The starting design was a 93-residue helical minibinder set against the Streptomyces sporulation protein SsgA. All structures and binding effects here were computed, not measured, and could be mistaken.

SsgA: MSIPVTLVETDPWPFTVLRCTAHLVRDQGPLAPFGLSLRYSVHDPFAVRVLLEAGTAAVTWTLSRDLLLRSLLGRDGMGDVAAWPVARGLGADVVQVRLGPPGGGAVIEIAHDVLSRWLEVTRRLSPVGEESRHIDWDAVTRVLLDADTG

Starting binder: MDRFEIFFRRLLEALREANRDSKDDDRPFSDRDLEDIARFFVESLEEYERDGKDKGDLIEPFLAYYIQNFSYTLEDLINSPVFKALVKFMLNL

Modelled complex:
């Protein structure tokens, strides 16, 4: 059975979800498959919410959409997240993503074309460079200042 | 001494202090990143003053630029001690 790809868009709501099978990259043995869900909403327009499900365990991460977009073309990373393309030819290219600190995190992989097509859907909801229009910058500023009691 | 060089030195020290106080799960900046942030901010401030623009109008484009440049989310931004220090510095000028 081929790896299923499910793209769910709820029109007119400004979000989209990708559900797919991803693989855990291991030092030894075959790649371990698991369920992966990516969610993008214009209400958090710089972020992709990632749900990783293996057995009864579930883990969530919030990743930058810009990081994922750049990872289609080259390495990009920040702190506990890094991502990069891996060419394998014959339509088997992937993006690998490290979740966790350098040297200690888990590496997962997602089909390059699956991720690329879904990210294109997210760009139609909110084009790169236009994310700011969805944000209340006065509220952001107030949150930044509240940590200093002032 | 150039007033904007004083601003750069003061801002950079504030960013360095904030960066040292980062929690374990934060994403600390390299010192070169901090220098670049402080330099770019002070140069932008100087340009705004030269052009007669309100320095308060600098916050949004500056923060939006660094969200994009560092591949941040809004959550990353609002939890960044460095960007908290930057905004505080600007409002105390």
């Amino acid at each position: 059975m081929s790896i299923p790809v499910t793209l769910v868009e709820t029109d007119p709501w400004p979000f989209t979800v990708l559900r797919c099978t991803a693989h855990l990259v291991r030092d030894q043995g075959p790649l371990a498959p698991f369920g992966l869900s990516l969610r993008y909403s214009v209400h958090d327009p710089f972020a992709v919410r990632v749900l990783l499900e293996a057995g009864t365990a579930a883990v969530t991460w919030t990743l930058s959409r810009d990081l994922l977009l750049r990872s289609l073309l080259g390495r990009d990373g920040m702190g506990d997240v890094a991502a990069w393309p891996v060419a394998r030819g014959l339509g088997a290219d992937v993006v690998q993503v490290r979740l966790g600190p350098p040297g200690g995190g888990a590496v997962i992989e997602i089909a390059h074309d699956v991720l690329s097509r879904w990210l294109e859907v997210t760009r139609r909801l909110s084009p790169v460079g236009e994310e700011s229009r969805h944000i209340d910058w006065d509220a952001v500023t107030r949150v930044l200042l509240d940590a200093d009691t002032g | 001494m150039d007033r904007f060089e004083i601003f750069f030195r003061r801002l950079l020290e504030a960013l360095r202090e904030a960066n040292r106080d980062s929690k374990d799960d934060d994403r600390p900046f390299s010192d070169r990143d901090l220098e670049d942030i402080a330099r770019f901010f002070v140069e932008s401030l100087e340009e705004y003053e030269r052009d007669g623009k309100d320095k308060g109008d600098l916050i949004e484009p500056f923060l939006a630029y660094y969200i994009q440049n560092f591949s941040y989310t809004l959550e990353d931004l609002i939890n960044s001690p460095v960007f908290k220090a930057l905004v505080k510095f600007m409002l105390n000028l």

The binder's third helix lay against target F46 and W137, and the following loop reached target S64, R70 and M78. Its fourth and fifth helices met target I135 and V143 to L145. Each step mutated the parent sequence, the best design up to that point.

## Step 1: S71N

Binder loop residue S71 touched target L67 and hydrogen-bonded to target R70, D76 and, through its backbone, S64. What S71N did was reduce predicted binding. Asparagine kept all but the S64 bond, while binder R27 lost target M78 and G79. The larger side chain may have unsettled the loop.

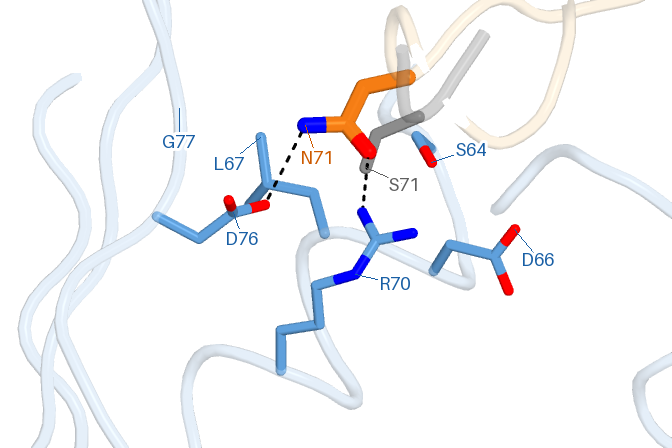
S71N near target S64, L67, R70 and D76, with the old side chain gray, the new one orange and target residues blue. Throughout, dashed lines are the polar contacts of just the one model drawn; the text follows the consensus of the predictions, so the two can differ.

## Step 2: E60I

Binder E60, in helix 3, rested against target W137. The predicted result of E60I was a large setback, with no reliable placement on the target. Isoleucine, branched near the backbone, may suit this helical site poorly.

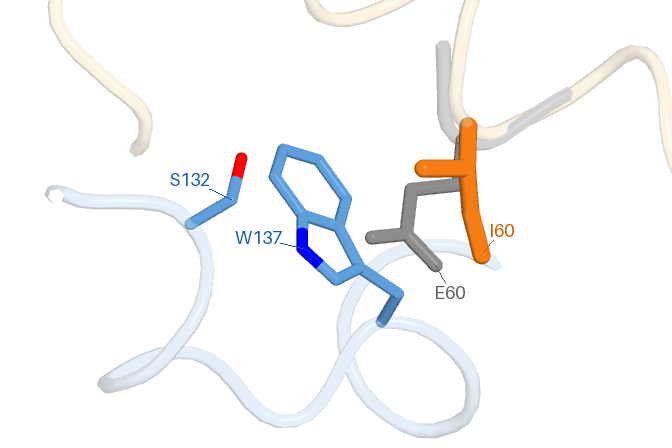
E60I overlaid on the parent's pose, near target S132 and W137.

## Step 3: R27S+Q68I+S71A+I78Y

Binder R27 held target M78 and G79, Q68 and S71 both bonded to target R70, and I78 touched target V143. This combination was likely a far poorer binder than the parent sequence. It found no dependable pose, and no single mutation could be blamed.

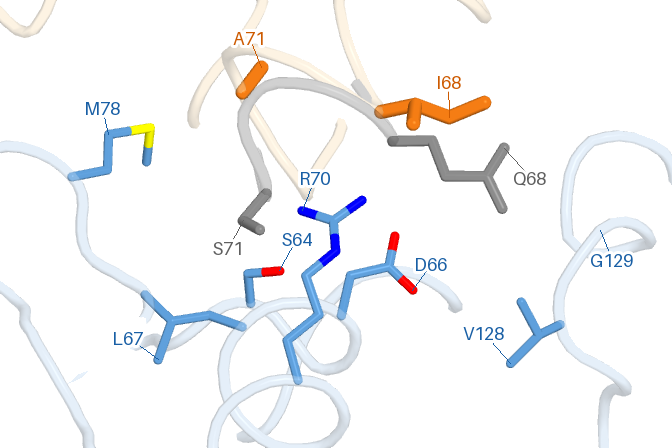
S71A and Q68I overlaid on the parent's pose, near target S64, D66, L67 and R70.

## Step 4: R32E+F70L+T73S+L91K

Binder R32 had no stable target contact, F70 grazed target M78, T73 touched target A47 and S64, and L91 met target L145. The variant showed a computed gain in affinity and became the parent sequence.

L70 now packed against target M78, S73 only brushed target D44 and T62, K91 kept target L145, and E32 remained uninvolved. Binder Q68 gained target F46 and S64, S71 gained target L63, and R27 let go. The loop may have seated better, though no mutation could be credited alone.

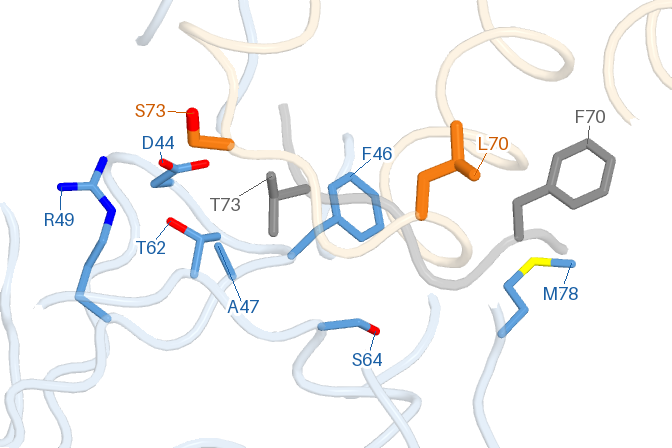
T73S and F70L near target D44, A47, T62, S64 and M78.

## Step 5: K23Y+L63T+I78M+K91H

Binder K23 made no lasting contact, L63 touched target W137 and L144, I78 target V143, and K91 target L145. With these mutations, the binder was expected to fall far short of the parent sequence. Its placement became uncertain, possibly because the smaller, polar T63 covered a hydrophobic patch poorly.

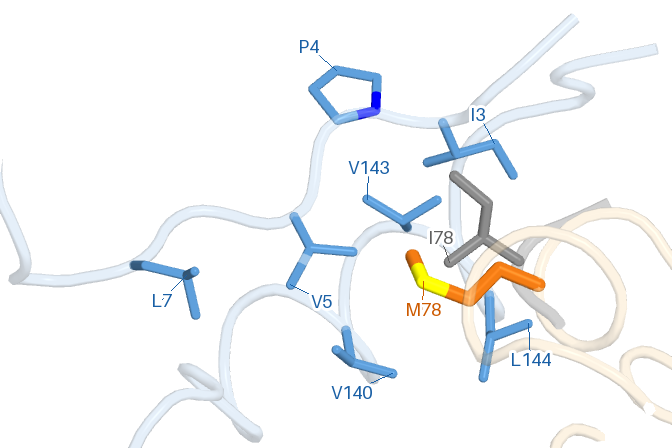
I78M near target V140, V143 and L144.

## Step 6: A64M+L74D+L77V+K91R

Binder A64 touched target W137, L74 met target D44 and I135, L77 skimmed target W137, V140 and L144, and K91 met target L145. In silico, affinity dropped sharply, and no trustworthy pose emerged. Placing aspartate beside acidic target D44 was one plausible cause among several.

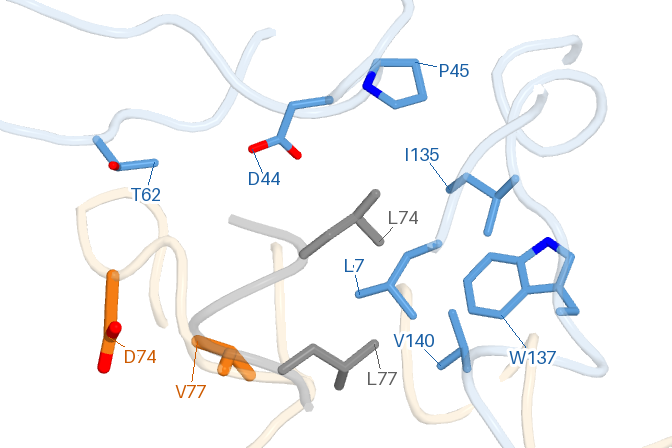
L74D and L77V overlaid on the parent's pose, near target D44, I135, W137 and V140.

## Step 7: E60K+A64V+S71N+L74F

Binder E60 and A64 touched target W137, S71 met target L63 and S64, and L74 met target D44 and I135. What this set did was greatly reduce predicted binding, leaving the pose unresolved. S71N had already fared poorly alone, but any of the four could have contributed.

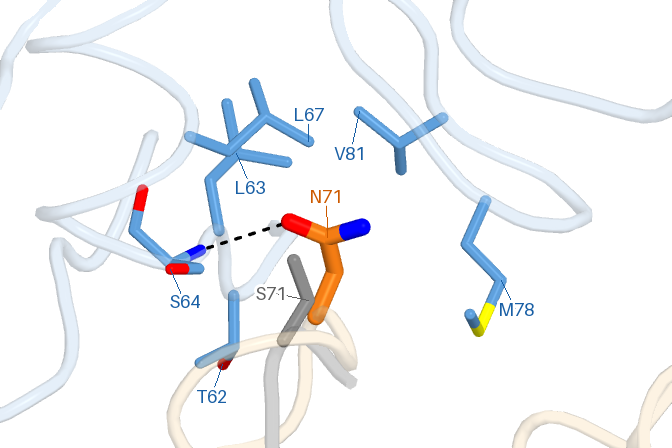
S71N near target T62, L63, S64 and V81.

## Step 8: L77V

Binder L77, in helix 4, only grazed target W137, V140 and L144. In summary, L77V was a major predicted setback. Valine retained just a light touch on target L144. Such faint contacts hardly explained the loss; leucine may also have supported the binder's own packing.

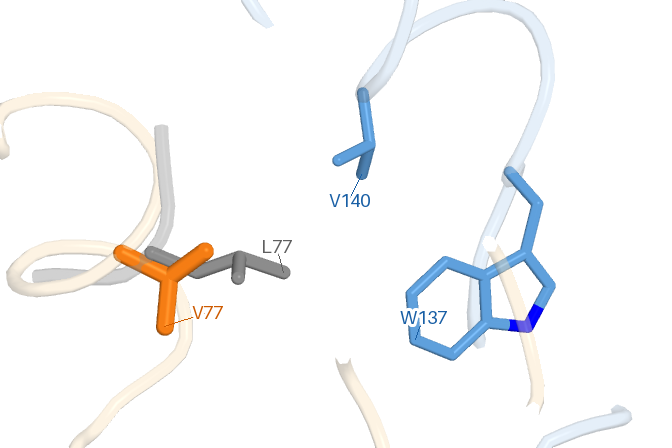
L77V near target W137 and V140.

## Step 9: S73R

Binder loop residue S73 brushed target D44 and T62. S73R likely made a much poorer binder than the parent sequence. Arginine pressed against target T62 and R49, and binder L74 lost its packing on target D44. Repulsion between the two arginines probably outweighed new contacts elsewhere with target W137 and M78.

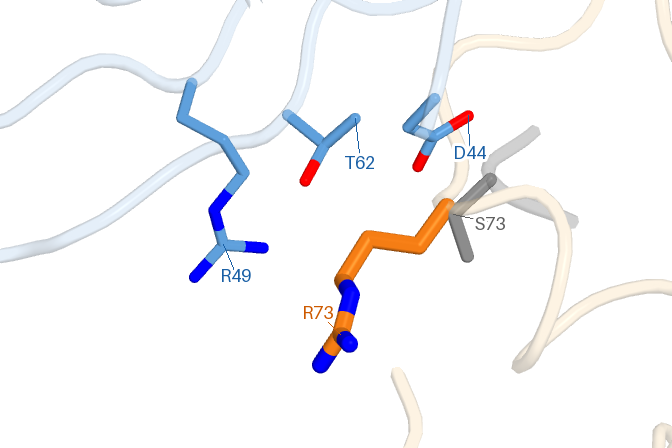
S73R near target D44, R49 and T62.

## Step 10: L74Y

Binder L74, in helix 4, lay against target D44 and I135, its backbone bonding to D44. Variant L74Y suffered a large computed loss in affinity and had no credible pose. A rigid aromatic ring may not fit here, consistent with the earlier variant containing L74F.

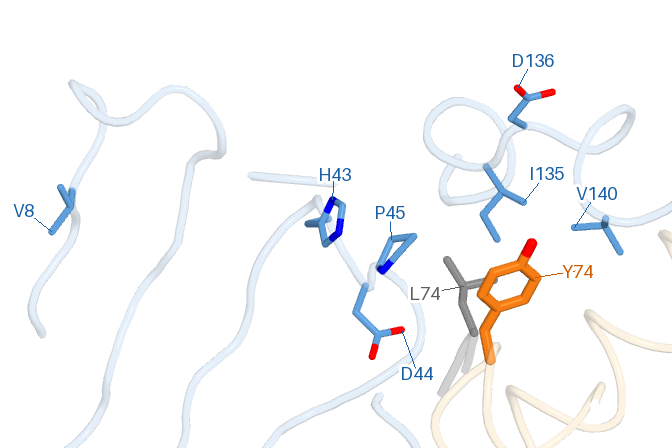
L74Y near target H43, D44, P45 and I135.

## Step 11: I67L

Binder I67, in helix 3, touched target F46. With I67L included, the binder was expected to outbind the parent sequence, and it took over that role. Leucine reached both target F46 and W137. Branching one carbon farther out probably let it fit both rings, and leucine also favors helices.

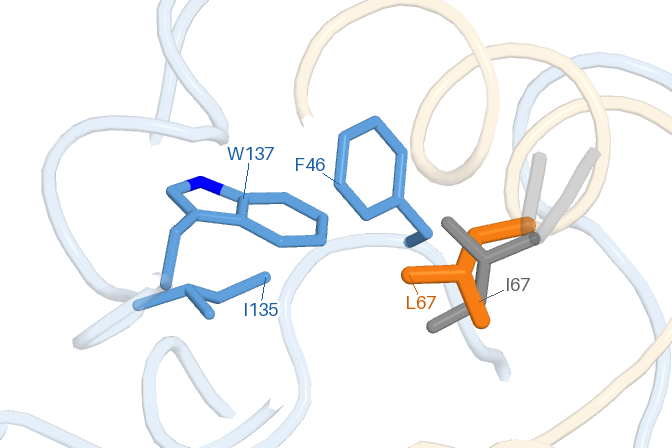
I67L near target F46, I135 and W137.

## Step 12: L67M+Q68I+D76L+F83H

Binder L67 touched target F46 and W137, and Q68 met target F46, S64 and D66. Binder D76 and F83 skimmed target T62 and L144, respectively. In silico, these mutations lowered affinity greatly.

M67 kept only target W137, I68 only target F46, and L76 and H83 had no stable contacts. Binder Y72 gained target T62 and L63, but N69 lost target R70 and L70 lost target M78. Thinner packing around helix 3 may have been responsible.

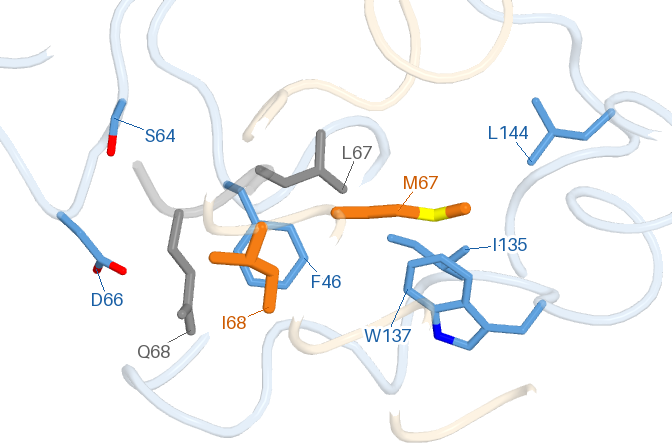
Q68I and L67M near target F46, S64, D66 and W137.

## Step 13: L63M+N69L+E75F+V87I

Binder L63 touched target W137, N69 held target R70 and M78, E75 had no regular partner, and V87 met target L144 and L145. What this group did was reduce predicted binding. M63 added target L144, I87 kept its contacts, and F75 found none. However, L69 could not hydrogen-bond to target R70, and binder A64 left target W137; either loss may have mattered.

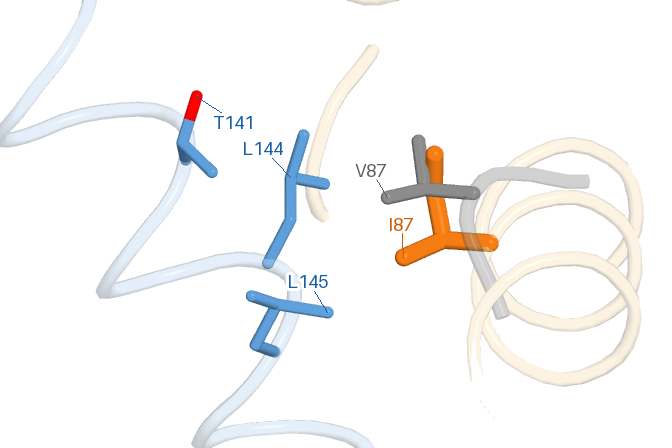
V87I near target T141, L144 and L145.

## Step 14: E60K

Binder E60 now both touched and hydrogen-bonded to target W137. E60K amounted to a predicted setback. Lysine kept the packing but lost the bond, probably because it cannot accept one from tryptophan's ring NH.

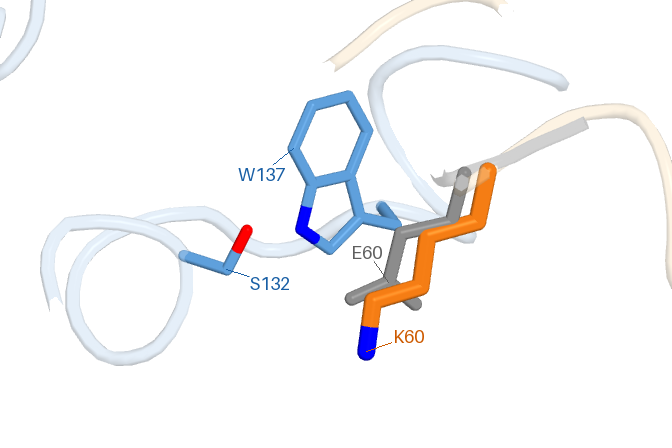
E60K near target S132 and W137.

## Step 15: E60W+N69M+S71Y+Y72V

Binder E60 bonded to target W137, N69 to target R70, and S71 to target S64's backbone, while Y72 grazed target A47 and T62. This variant was likely far poorer than the parent sequence. The pose shifted: W60 touched target W137 and V72 met target A47 and S64, but M69 and Y71 disengaged. All three hydrogen bonds vanished, suggesting that they helped position the binder.

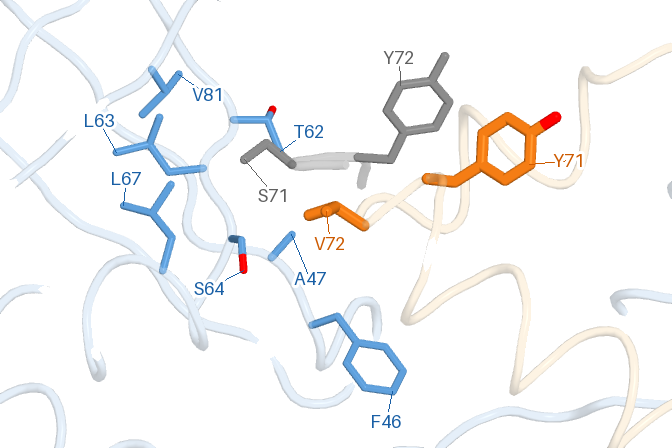
Y72V and S71Y near target A47, T62, L63, S64 and V81.

## Step 16: A64F+Y65F+Y72D+L77V

Binder A64 touched target F46 and W137, and Y65 had no stable contact. Binder Y72 skimmed target A47 and T62, and L77 target V140 and L144. The variant showed a steep computed loss in affinity.

F64 added target S132, F65 brushed target M78, and D72 kept its light contacts. But the pose moved, V77 disengaged, and binder K84 and V87 lost target L144 and L145, respectively. L77V, damaging alone, may have accounted for much of this.

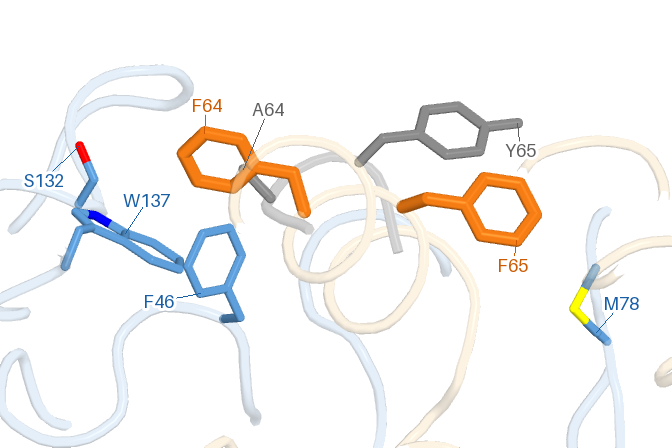
A64F and Y65F near target F46, M78, S132 and W137.

## Step 17: E60R+Q68R+S73T+L74R

Binder E60 bonded to target W137, and Q68 met target F46, S64 and D66. Binder S73 brushed target D44, A47, R49 and T62, and L74 held target D44 and I135. With these mutations, the binder was expected to underperform the parent sequence.

T73 packed against target D44, and salt bridges joined R60 to target D138, R68 to target D66 and E131, and R74 to target D44. Yet the bond to target W137 disappeared, and binder S71 lost target V81. Surface salt bridges often contribute little because they compete with water, which may have applied here.

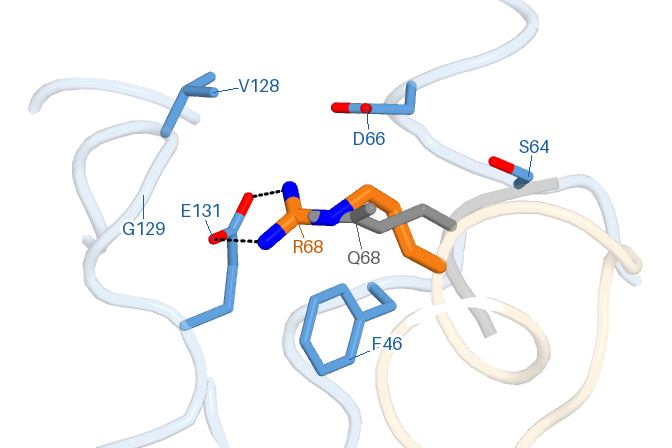
Q68R near target F46, S64, D66 and E131.

## Step 18: N79L

Binder N79, in helix 4, had no persistent target contact. In silico, N79L left affinity about the same, and it was not kept. Leucine just grazed target T149, probably too peripheral a contact to matter.

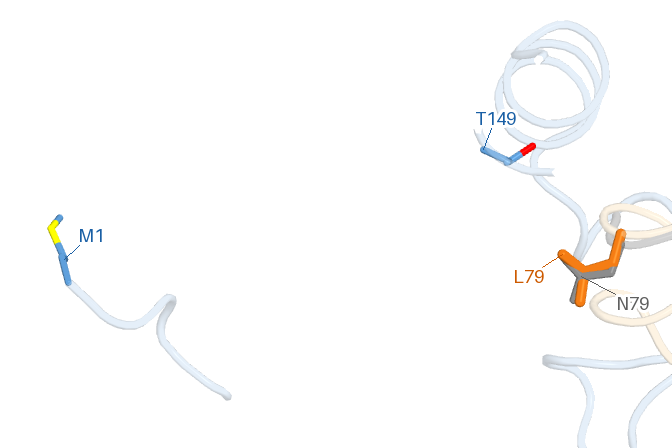
N79L near target M1 and T149.

## What SsgA wants from a binder

The best design carried R32E+F70L+T73S+L91K from step 4 and I67L from step 11. It had a confidently modelled interface and was predicted to bind far better than the start.

Final binder: MDRFEIFFRRLLEALREANRDSKDDDRPFSDEDLEDIARFFVESLEEYERDGKDKGDLIEPFLAYYLQNLSYSLEDLINSPVFKALVKFMKNL

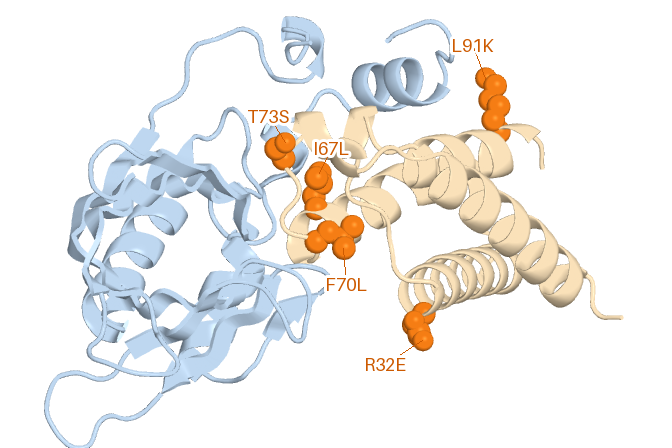
The final complex, with the target pale blue, the binder pale orange and side chains that differ from the start as orange spheres.

The predictions favored hydrophobic cover for target F46 and W137, supplied by binder L63, A64 and especially leucine at 67, with glutamate at 60 hydrogen-bonding to W137. Nearby, binder Q68 and a small S71 bonded to target S64, N69 bonded to target R70, and L70 covered target M78. Leucine was preferred at binder positions 74 and 77, while I78, K84, V87 and K91 lined the target helix from V140 to L145.

Single mutations argued against isoleucine or lysine at binder position 60, asparagine at 71, arginine at 73 facing target R49, tyrosine at 74 and valine at 77. Combined mutations suggested, less firmly, that extra bulk or salt bridges would not repay the loss of existing hydrogen bonds and close packing.